The target is an anti-sigma factor antagonist from Spirochaetota: MEEVMGLQTEKKGDIVIIYLQGRLDVHKSLEVEQDINEIIEKGEKNIIFNLKELSYLSSSGLRVFIATLRKLKEINGLLKIAEIQANVAKIFKIVEFDDIFEMYNTTEEALKSF

The starting binder is a nanobody (VHH): QVQLQESGGGLVQAGGSLRLSCAASGSSIELMNMGWYRQAPGKQRELVAHSALNGRTTYADSVKGRFTISRDNAKNTVYLQMNSLKPEDTAVYYCNADYYDVGLEKYDYWGQGTQVTVSS

The two are predicted to dock like this:
Amino acid sequence: MEEVMGLQTEKKGDIVIIYLQGRLDVHKSLEVEQDINEIIEKGEKNIIFNLKELSYLSSSGLRVFIATLRKLKEINGLLKIAEIQANVAKIFKIVEFDDIFEMYNTTEEALKSF
Amino acid sequence: QVQLQESGGGLVQAGGSLRLSCAASGSSIELMNMGWYRQAPGKQRELVAHSALNGRTTYADSVKGRFTISRDNAKNTVYLQMNSLKPEDTAVYYCNADYYDVGLEKYDYWGQGTQVTVSS
């Protein structure tokens, strides 16, 4: 289990698992997005967002997901979502992110989908 | 400011085939949900086929097994292969695209439509 500038991460082969935890409000979202961009700029192309401990998501937090997806698409990388909580999944459904992101109930299923 | 241009419509005998094309400009289809809708005279526009950005495809029950939606990212084009056409498939077919920009604005675009007429 590793940390990149406050983000908890884990590497499994060529895949980086990034743990998004707590509340993604306006302030946290800016920090998280910068940390994610640095991970991608260091050459990581295959990312799982693990949302098991993500309890709150603002509009700024939603933009982190879109921005990361777009950045990875530019380099032929992949973004997958794992272990989304019901309250956050409800927000995803309202904004139709279930048509945009590949989502998995478990991190193991997400890992196998590569 | 995405623009969508449909082509490939026309008159075809029942049992025949057509392939519709939807050429997109202004943005990459790799960033968009893409769909085909149709509208017959006096009826509401209905979904025919949908290609979600995450790779999931969905079809109206009336066209399952006969129609296939596909993408060619290199040509920035979406296709609808229509086989075993029936008179009830007669309609104007519209291409649709939607996407989120980085500011989380959702944009929705429609082509002008292409007529498909299936004769008995």
């Amino acid at each position: 289990m590793e940390e990149v500038m406050g983000l908890q991460t884990e590497k499994k082969g060529d895949i980086v698992i990034i743990y998004l935890q707590g509340r993604l409000d306006v302030h946290k979202s800016l920090e998280v997005e910068q940390d994610i961009n640095e991970i991608i700029e260091k050459g990581e192309k295959n990312i799982i967002f693990n949302l098991k401990e993500l309890s709150y998501l603002s509009s700024s937090g939603l933009r982190v997901f879109i921005a990361t997806l777009r950045k990875l698409k530019e380099i032929n990388g992949l973004l997958k979502i794992a272990e989304i909580q019901a309250n956050v999944a409800k927000i995803f459904k309202i904004v139709e992110f279930d048509d945009i992101f590949e989502m998995y109930n478990t991190t193991e299923e997400a890992l196998k989908s590569f | 400011q995405v623009q969508l241009q449909e082509s490939g419509g026309g008159l075809v005998q029942a049992g025949g085939s057509l392939r519709l094309s939807c050429a997109a400009s202004g943005s990459s289809i790799e960033l968009m949900n893409m769909g085909w809708y149709r509208q017959a005279p006096g009826k509401q526009r209905e979904l025919v086929a949908h290609s979600a950005l995450n790779g999931r495809t969905t079809y109206a029950d009336s066209v399952k097994g006969r129609f296939t939606i596909s993408r060619d990212n290199a040509k920035n084009t979406v296709y609808l292969q229509m086989n075993s056409l029936k008179p009830e498939d007669t309609a104007v077919y519209y291409c649709n695209a939607d996407y989120y920009d980085v500011g989380l604005e959702k944009y929705d675009y429609w082509g002008q439509g292409t007529q498909v007429t299936v004769s008995s």

The site spans helical target residues, including Leu62, Arg63, Ile66, Arg70 and Lys73, and a stretch from Val95 to Glu102 that mixes acidic and hydrophobic side chains. Numbering is sequential along each chain, with no antibody scheme. Nothing here is measured; all structures and effects are predicted. Each mutant is built on the best design so far, called the parent.

## Mutant 1: L104N

Leu104 in CDR3 rests against the target's Ser59, Leu62 and Arg63. The L104N substitution is predicted to reduce affinity sharply. No reliable pose emerges, but a polar amide is probably a poor substitute for leucine beside a hydrophobic surface.

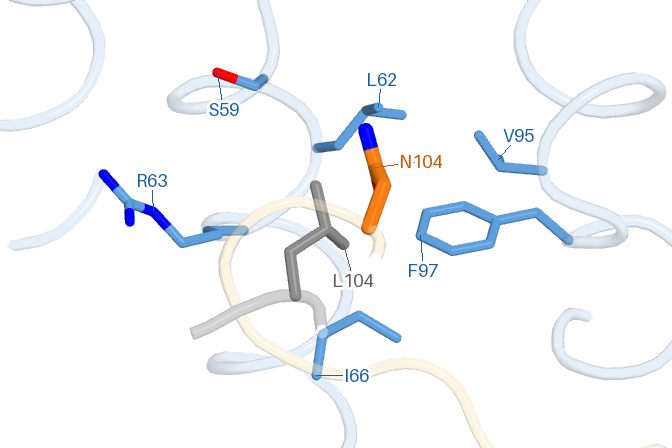
L104N overlaid on the parent's pose near target Ser59, Leu62 and Arg63, with the old side chain gray, the new one orange and target residues blue. The close-ups each come from a single predicted structure, whose polar contacts are dashed; the text follows the consensus of the predictions, so the two can differ.

## Mutant 2: N54G+V102A

Asn54 in CDR2 hydrogen-bonds to the target backbone at Asp98, Asp99 and Phe101, while Val102 in CDR3 grazes target Arg63, Ile66 and Arg70. The predicted affinity with N54G+V102A trails the parent's by a wide margin. The mutant cannot be placed with confidence. Losing the asparagine's side-chain hydrogen bonds is a plausible cause, though neither mutation is tested alone.

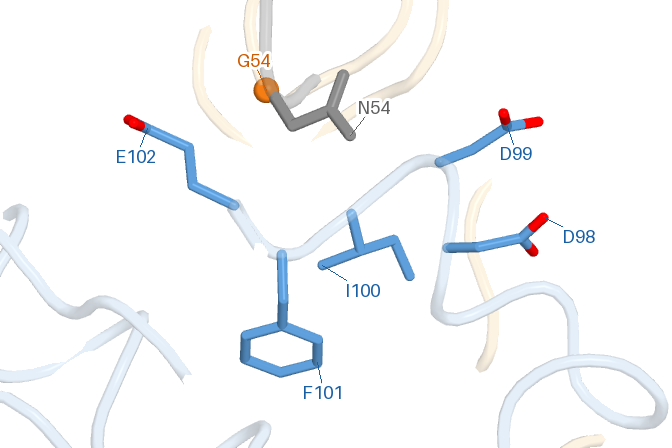
N54G overlaid on the parent's pose, with target Asp98 through Glu102.

## Mutant 3: K106N

Lys106 in CDR3 forms a salt bridge with target Glu96. Carrying K106N, the binder is expected to interact far more weakly than the parent. Its pose is uncertain, but asparagine cannot supply the positive charge that presumably offsets Glu96 in this parent.

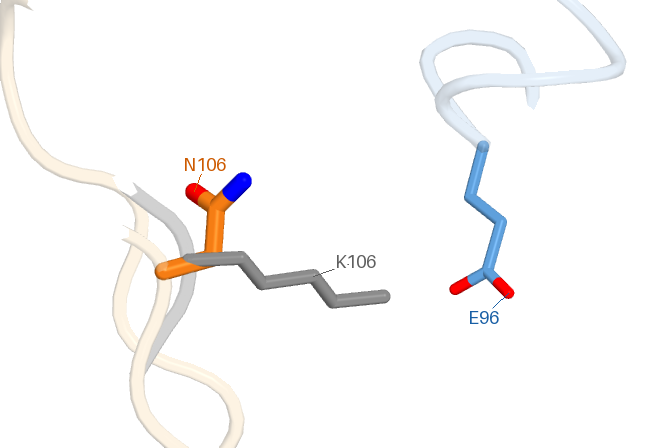
K106N overlaid on the parent's pose, with target Glu96.

## Mutant 4: N33D

Asn33 in CDR1 only brushes target Asp99 and Ile100. Modeling suggests that with N33D the binder loses much of its affinity. There is no dependable pose to inspect. Since the shape hardly changes, repulsion from the acidic stretch around Asp99 is a reasonable guess.

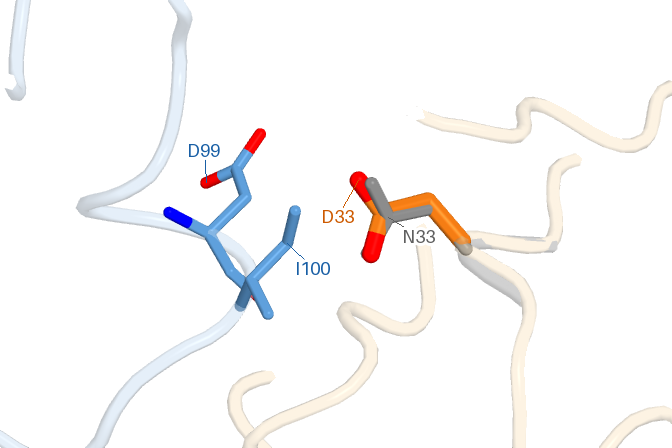
N33D overlaid on the parent's pose, with target Asp99 and Ile100.

## Mutant 5: L104M

This mutation returns to binder Leu104, which lies against target Ser59, Leu62 and Arg63. The modeled complex with L104M is likely tighter than the parent's, so this becomes the new parent. Met104 keeps Leu62 and Arg63, gives up Ser59, and reaches target Ile66 and Phe97. A longer, flexible, nonpolar side chain seems to cover this hydrophobic patch more fully.

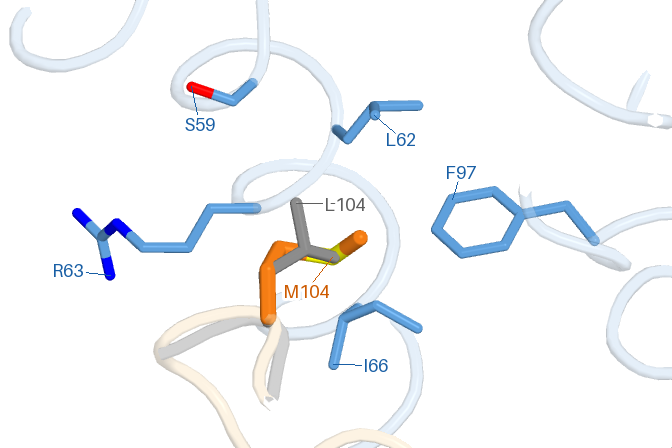
L104M with target Ser59, Leu62, Arg63, Ile66 and Phe97.

## Mutant 6: N33Y+Y100N

Binder Asn33 skims target Asp99 and Ile100. Tyr100 in CDR3 nestles among target Ile66, Val95, Phe97 and Ile100, and hydrogen-bonds to Arg70 and the Val95 backbone. The N33Y+Y100N pair is predicted to reduce affinity greatly. No convincing complex results. Removing the ring at 100 could empty a hydrophobic contact, and adding one at 33 could crowd the interface, but the effects cannot be separated.

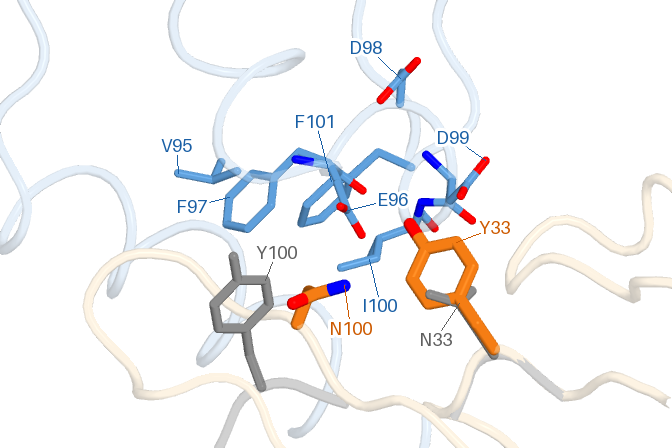
N33Y+Y100N overlaid on the parent's pose, with target Val95 through Phe101.

## Mutant 7: D98H

The binder's Asp98, in CDR3, has no consistent contact with the target. The computed affinity with D98H falls short of the parent's. His98 hydrogen-bonds to target Glu96, and binder His50 to target Asp99. However, binder Tyr100 loses its packing against target Ile66 and Phe97 and its bond to the Val95 backbone, which may outweigh the gains in this background.

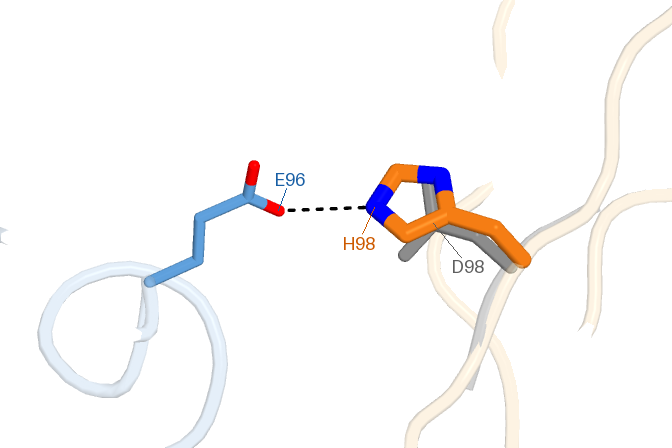
D98H with target Glu96.

## Mutant 8: N33L+D98H+M104L

In the parent, Asn33 lightly touches target Asp99 and Ile100, binder Asp98 has no steady partner, and Met104 covers target Leu62, Arg63, Ile66 and Phe97. Carrying N33L+D98H+M104L, the binder is predicted to interact more strongly, and all three mutations are carried forward.

Leu33 packs against target Glu96, Asp99 and Ile100, His98 touches and hydrogen-bonds to Glu96, and the restored Leu104 contacts Leu62 and Phe97. Binder Glu30 gains a salt bridge to target Lys73, and His50 bonds to Asp99. Tyr100 again loses Ile66 and the Val95 bond, and binder Asn54 slips off Ile100.

D98H alone hurts the prediction, and methionine earlier beats leucine at 104, so context matters. Leu33 may complement His98 around Glu96, although it is never added alone.

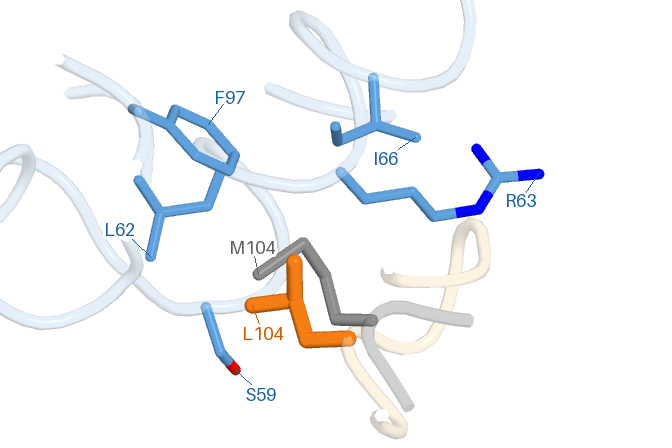
M104L with target Ser59, Leu62, Arg63, Ile66 and Phe97.

## Mutant 9: L53S

Leu53 in CDR2 pairs backbone to backbone with target Asp99 and leans on Ile100. Modeling suggests a large loss of affinity with L53S. Ser53 keeps the backbone bond but not the packing. Binder Leu33 also loses target Glu96 and Ile100, and His50 its bond to Asp99. New contacts from binder Leu31 to target Leu69 and from Tyr100 to Val95 apparently cannot make up for uncovering Ile100.

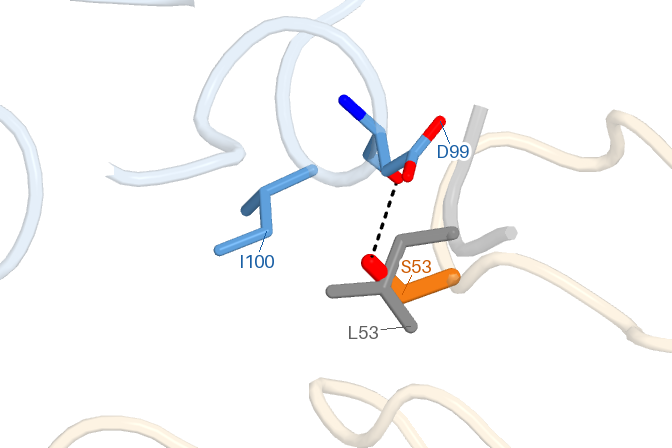
L53S with target Asp99 and Ile100.

## Mutant 10: L53W

The same Leu53, beside target Asp99 and Ile100, now becomes tryptophan. The complex bearing L53W is expected to be far looser than the parent's. No trustworthy pose is found. The indole may simply be too bulky, which together with serine suggests a need for a medium-sized nonpolar group.

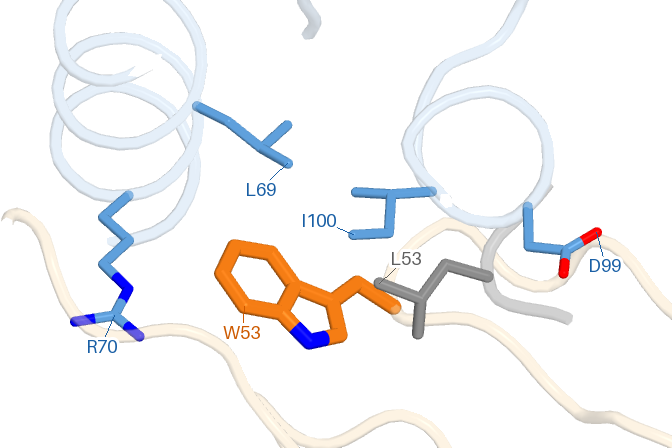
L53W with target Leu69, Arg70, Asp99 and Ile100.

## Mutant 11: A52G+G103D

Ala52 in CDR2 sits against target Asp99, and Gly103 in CDR3 makes no lasting contact. The A52G+G103D pair enhances predicted affinity, and this mutant becomes the parent. Asp103 forms a salt bridge with target Arg63, which binder Val102 now also packs against. Gly52 hardly reaches Asp99, but binder His50 gains packing there. The new charge pair is an attractive explanation, though the room left by glycine may contribute.

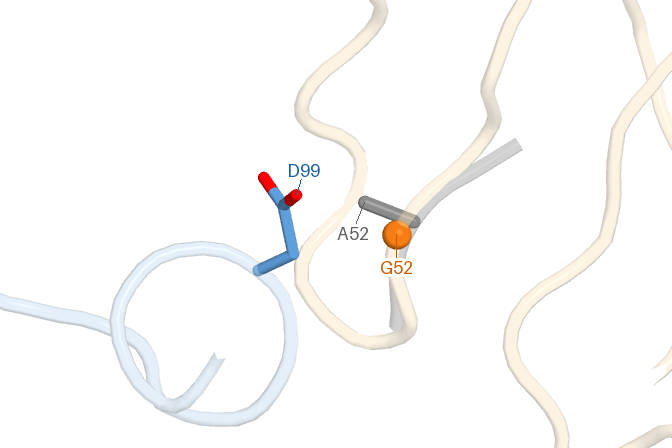
A52G with target Asp99.

## Mutant 12: L33H

Binder Leu33 contacts target Glu96, Asp99 and Ile100. The affinity computed for L33H lies far below the parent's. His33 keeps Asp99 and Ile100 but loses Glu96. Binder Glu30 and Asn54 lose packing with target Lys73 and Glu102 respectively, and binder Arg56 ends up near the like-charged target Lys93. The rigid, polar ring probably fits less well and shifts its neighbors.

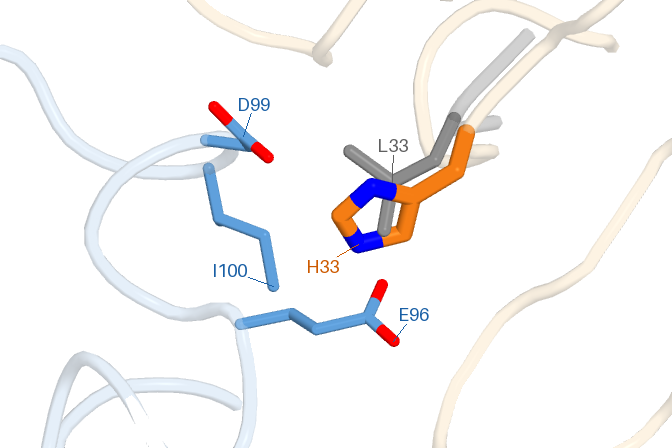
L33H with target Glu96, Asp99 and Ile100.

## Mutant 13: G52L+Y100E+D101E

Binder Gly52 grazes target Asp99, and binder Asp101 grazes Ile66 and Arg70. In this parent Tyr100 packs against and hydrogen-bonds to target Glu96, with its backbone bonded to Arg70. Carrying G52L+Y100E+D101E, the binder has a far weaker predicted interaction. Its placement is unresolved. A glutamate at 100 could repel Glu96, but the other mutations may share the blame.

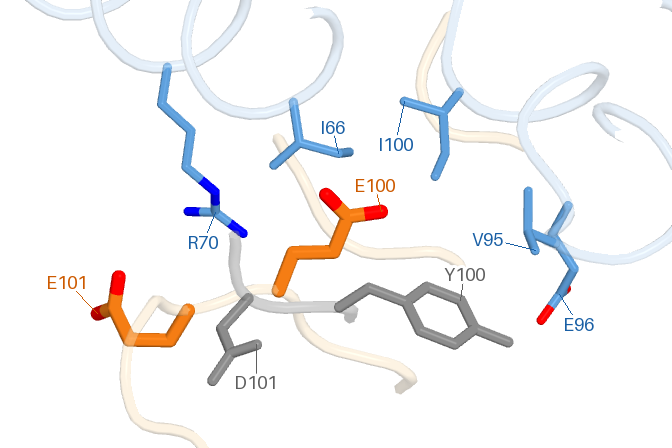
Y100E+D101E overlaid on the parent's pose, with target Ile66, Arg70, Val95, Glu96 and Ile100.

## Mutant 14: Y99P

Tyr99 in CDR3 makes only glancing contact with target Arg70. Modeling suggests that Y99P costs the binder a great deal of affinity. No clear pose remains, and so small a contact does not explain the loss. Proline restricts the backbone and removes its NH, so it may distort CDR3.

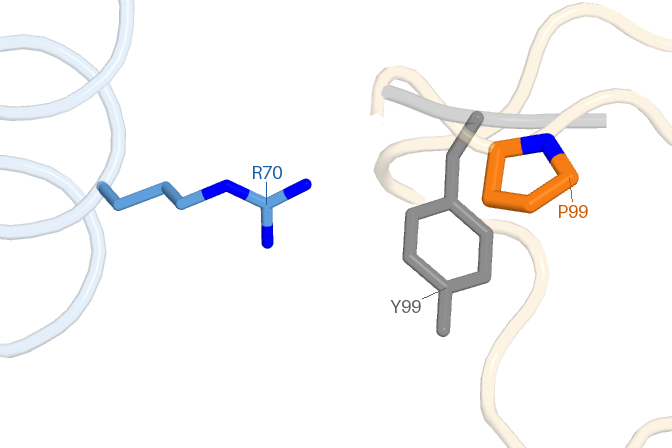
Y99P overlaid on the parent's pose, with target Arg70.

## Mutant 15: Y100S

Binder Tyr100, which engages target Glu96 and Arg70, is changed on its own. The modeled complex with Y100S is likely much looser than the parent's. The binder finds no well-defined position. Serine retains a hydroxyl, so the ring's reach and surface probably matter, consistent with the mutants carrying asparagine or glutamate here.

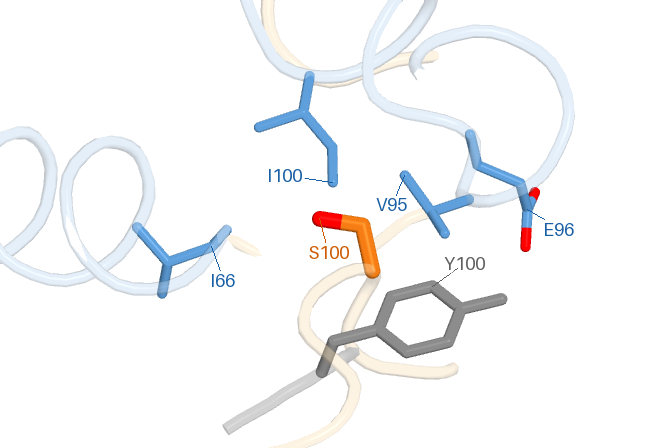
Y100S overlaid on the parent's pose, with target Ile66, Val95, Glu96 and Ile100.

## Mutant 16: H98D+D103G

Binder His98 hydrogen-bonds to target Glu96, and Asp103 pairs with target Arg63. Reverting both with H98D+D103G is predicted to reduce affinity severely. Binder Asp98 puts a negative charge near Glu96, and Gly103 scarcely touches Arg63. Lys106 regains its bridge to Glu96, but Tyr100 lets go of that residue and the Glu30 bridge to Lys73 breaks. Both reversions plausibly worsen the charge match, in unknown shares.

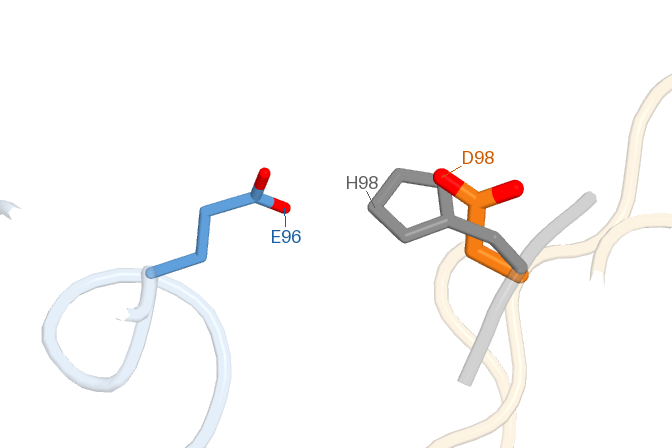
H98D with target Glu96.

## Mutant 17: G52L

Binder Gly52 is just within reach of target Asp99. The predicted affinity with G52L trails the parent's. Leu52 packs against Asp99 and binder Leu31 against target Arg70, but His50 loses its packing with Asp99, Leu33 loses Glu96, and Asn54 loses its bond to the target's Phe101 backbone. The extra bulk seems to displace useful neighbors. The drop is smaller than in mutant 13, suggesting that Y100E+D101E adds harm there.

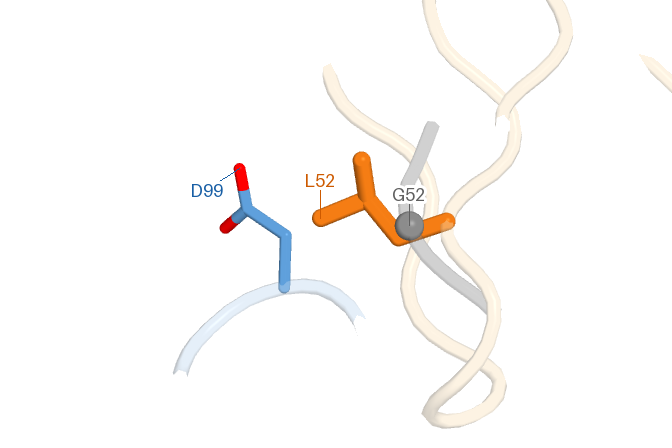
G52L with target Asp99.

## What the target wants

The best design is mutant 11, which differs from the start by N33L+A52G+D98H+G103D: QVQLQESGGGLVQAGGSLRLSCAASGSSIELMLMGWYRQAPGKQRELVAHSGLNGRTTYADSVKGRFTISRDNAKNTVYLQMNSLKPEDTAVYYCNAHYYDVDLEKYDYWGQGTQVTVSS

It is predicted to bind far better than the starting nanobody, with moderate confidence in the modeled interface.

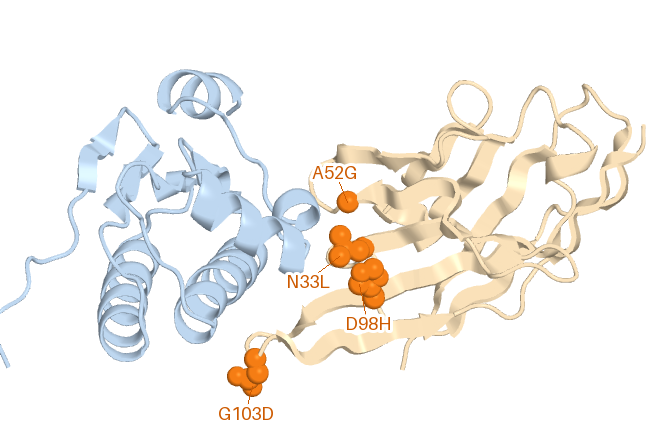
The final complex, with the target pale blue, the binder pale orange and side chains that differ from the start as orange spheres.

The predictions favor medium-sized nonpolar side chains on the target's hydrophobic spots: binder Leu33 and Leu53 over Ile100, and leucine or methionine at 104 against Leu62 and Phe97. They also favor keeping tyrosine at 100 and a small residue at 52.

Along the target's acidic stretch, the favored design offers hydrogen bonds and positive charge: His98 to Glu96, His50 to Asp99, Asn54 to the backbone, and Arg56 to Asp98 and Asp99. The target's basic residues get acidic partners, with Asp103 at Arg63 and Glu30 at Lys73. Several of these gains arrive in combination, and His98 is favored only alongside other mutations.

The predictions argue against acidic side chains near target Glu96 and Asp99, polar replacements for the interface leucines, added bulk at binder positions 52 and 53, proline at 99, and removing Lys106 while it is Glu96's only partner.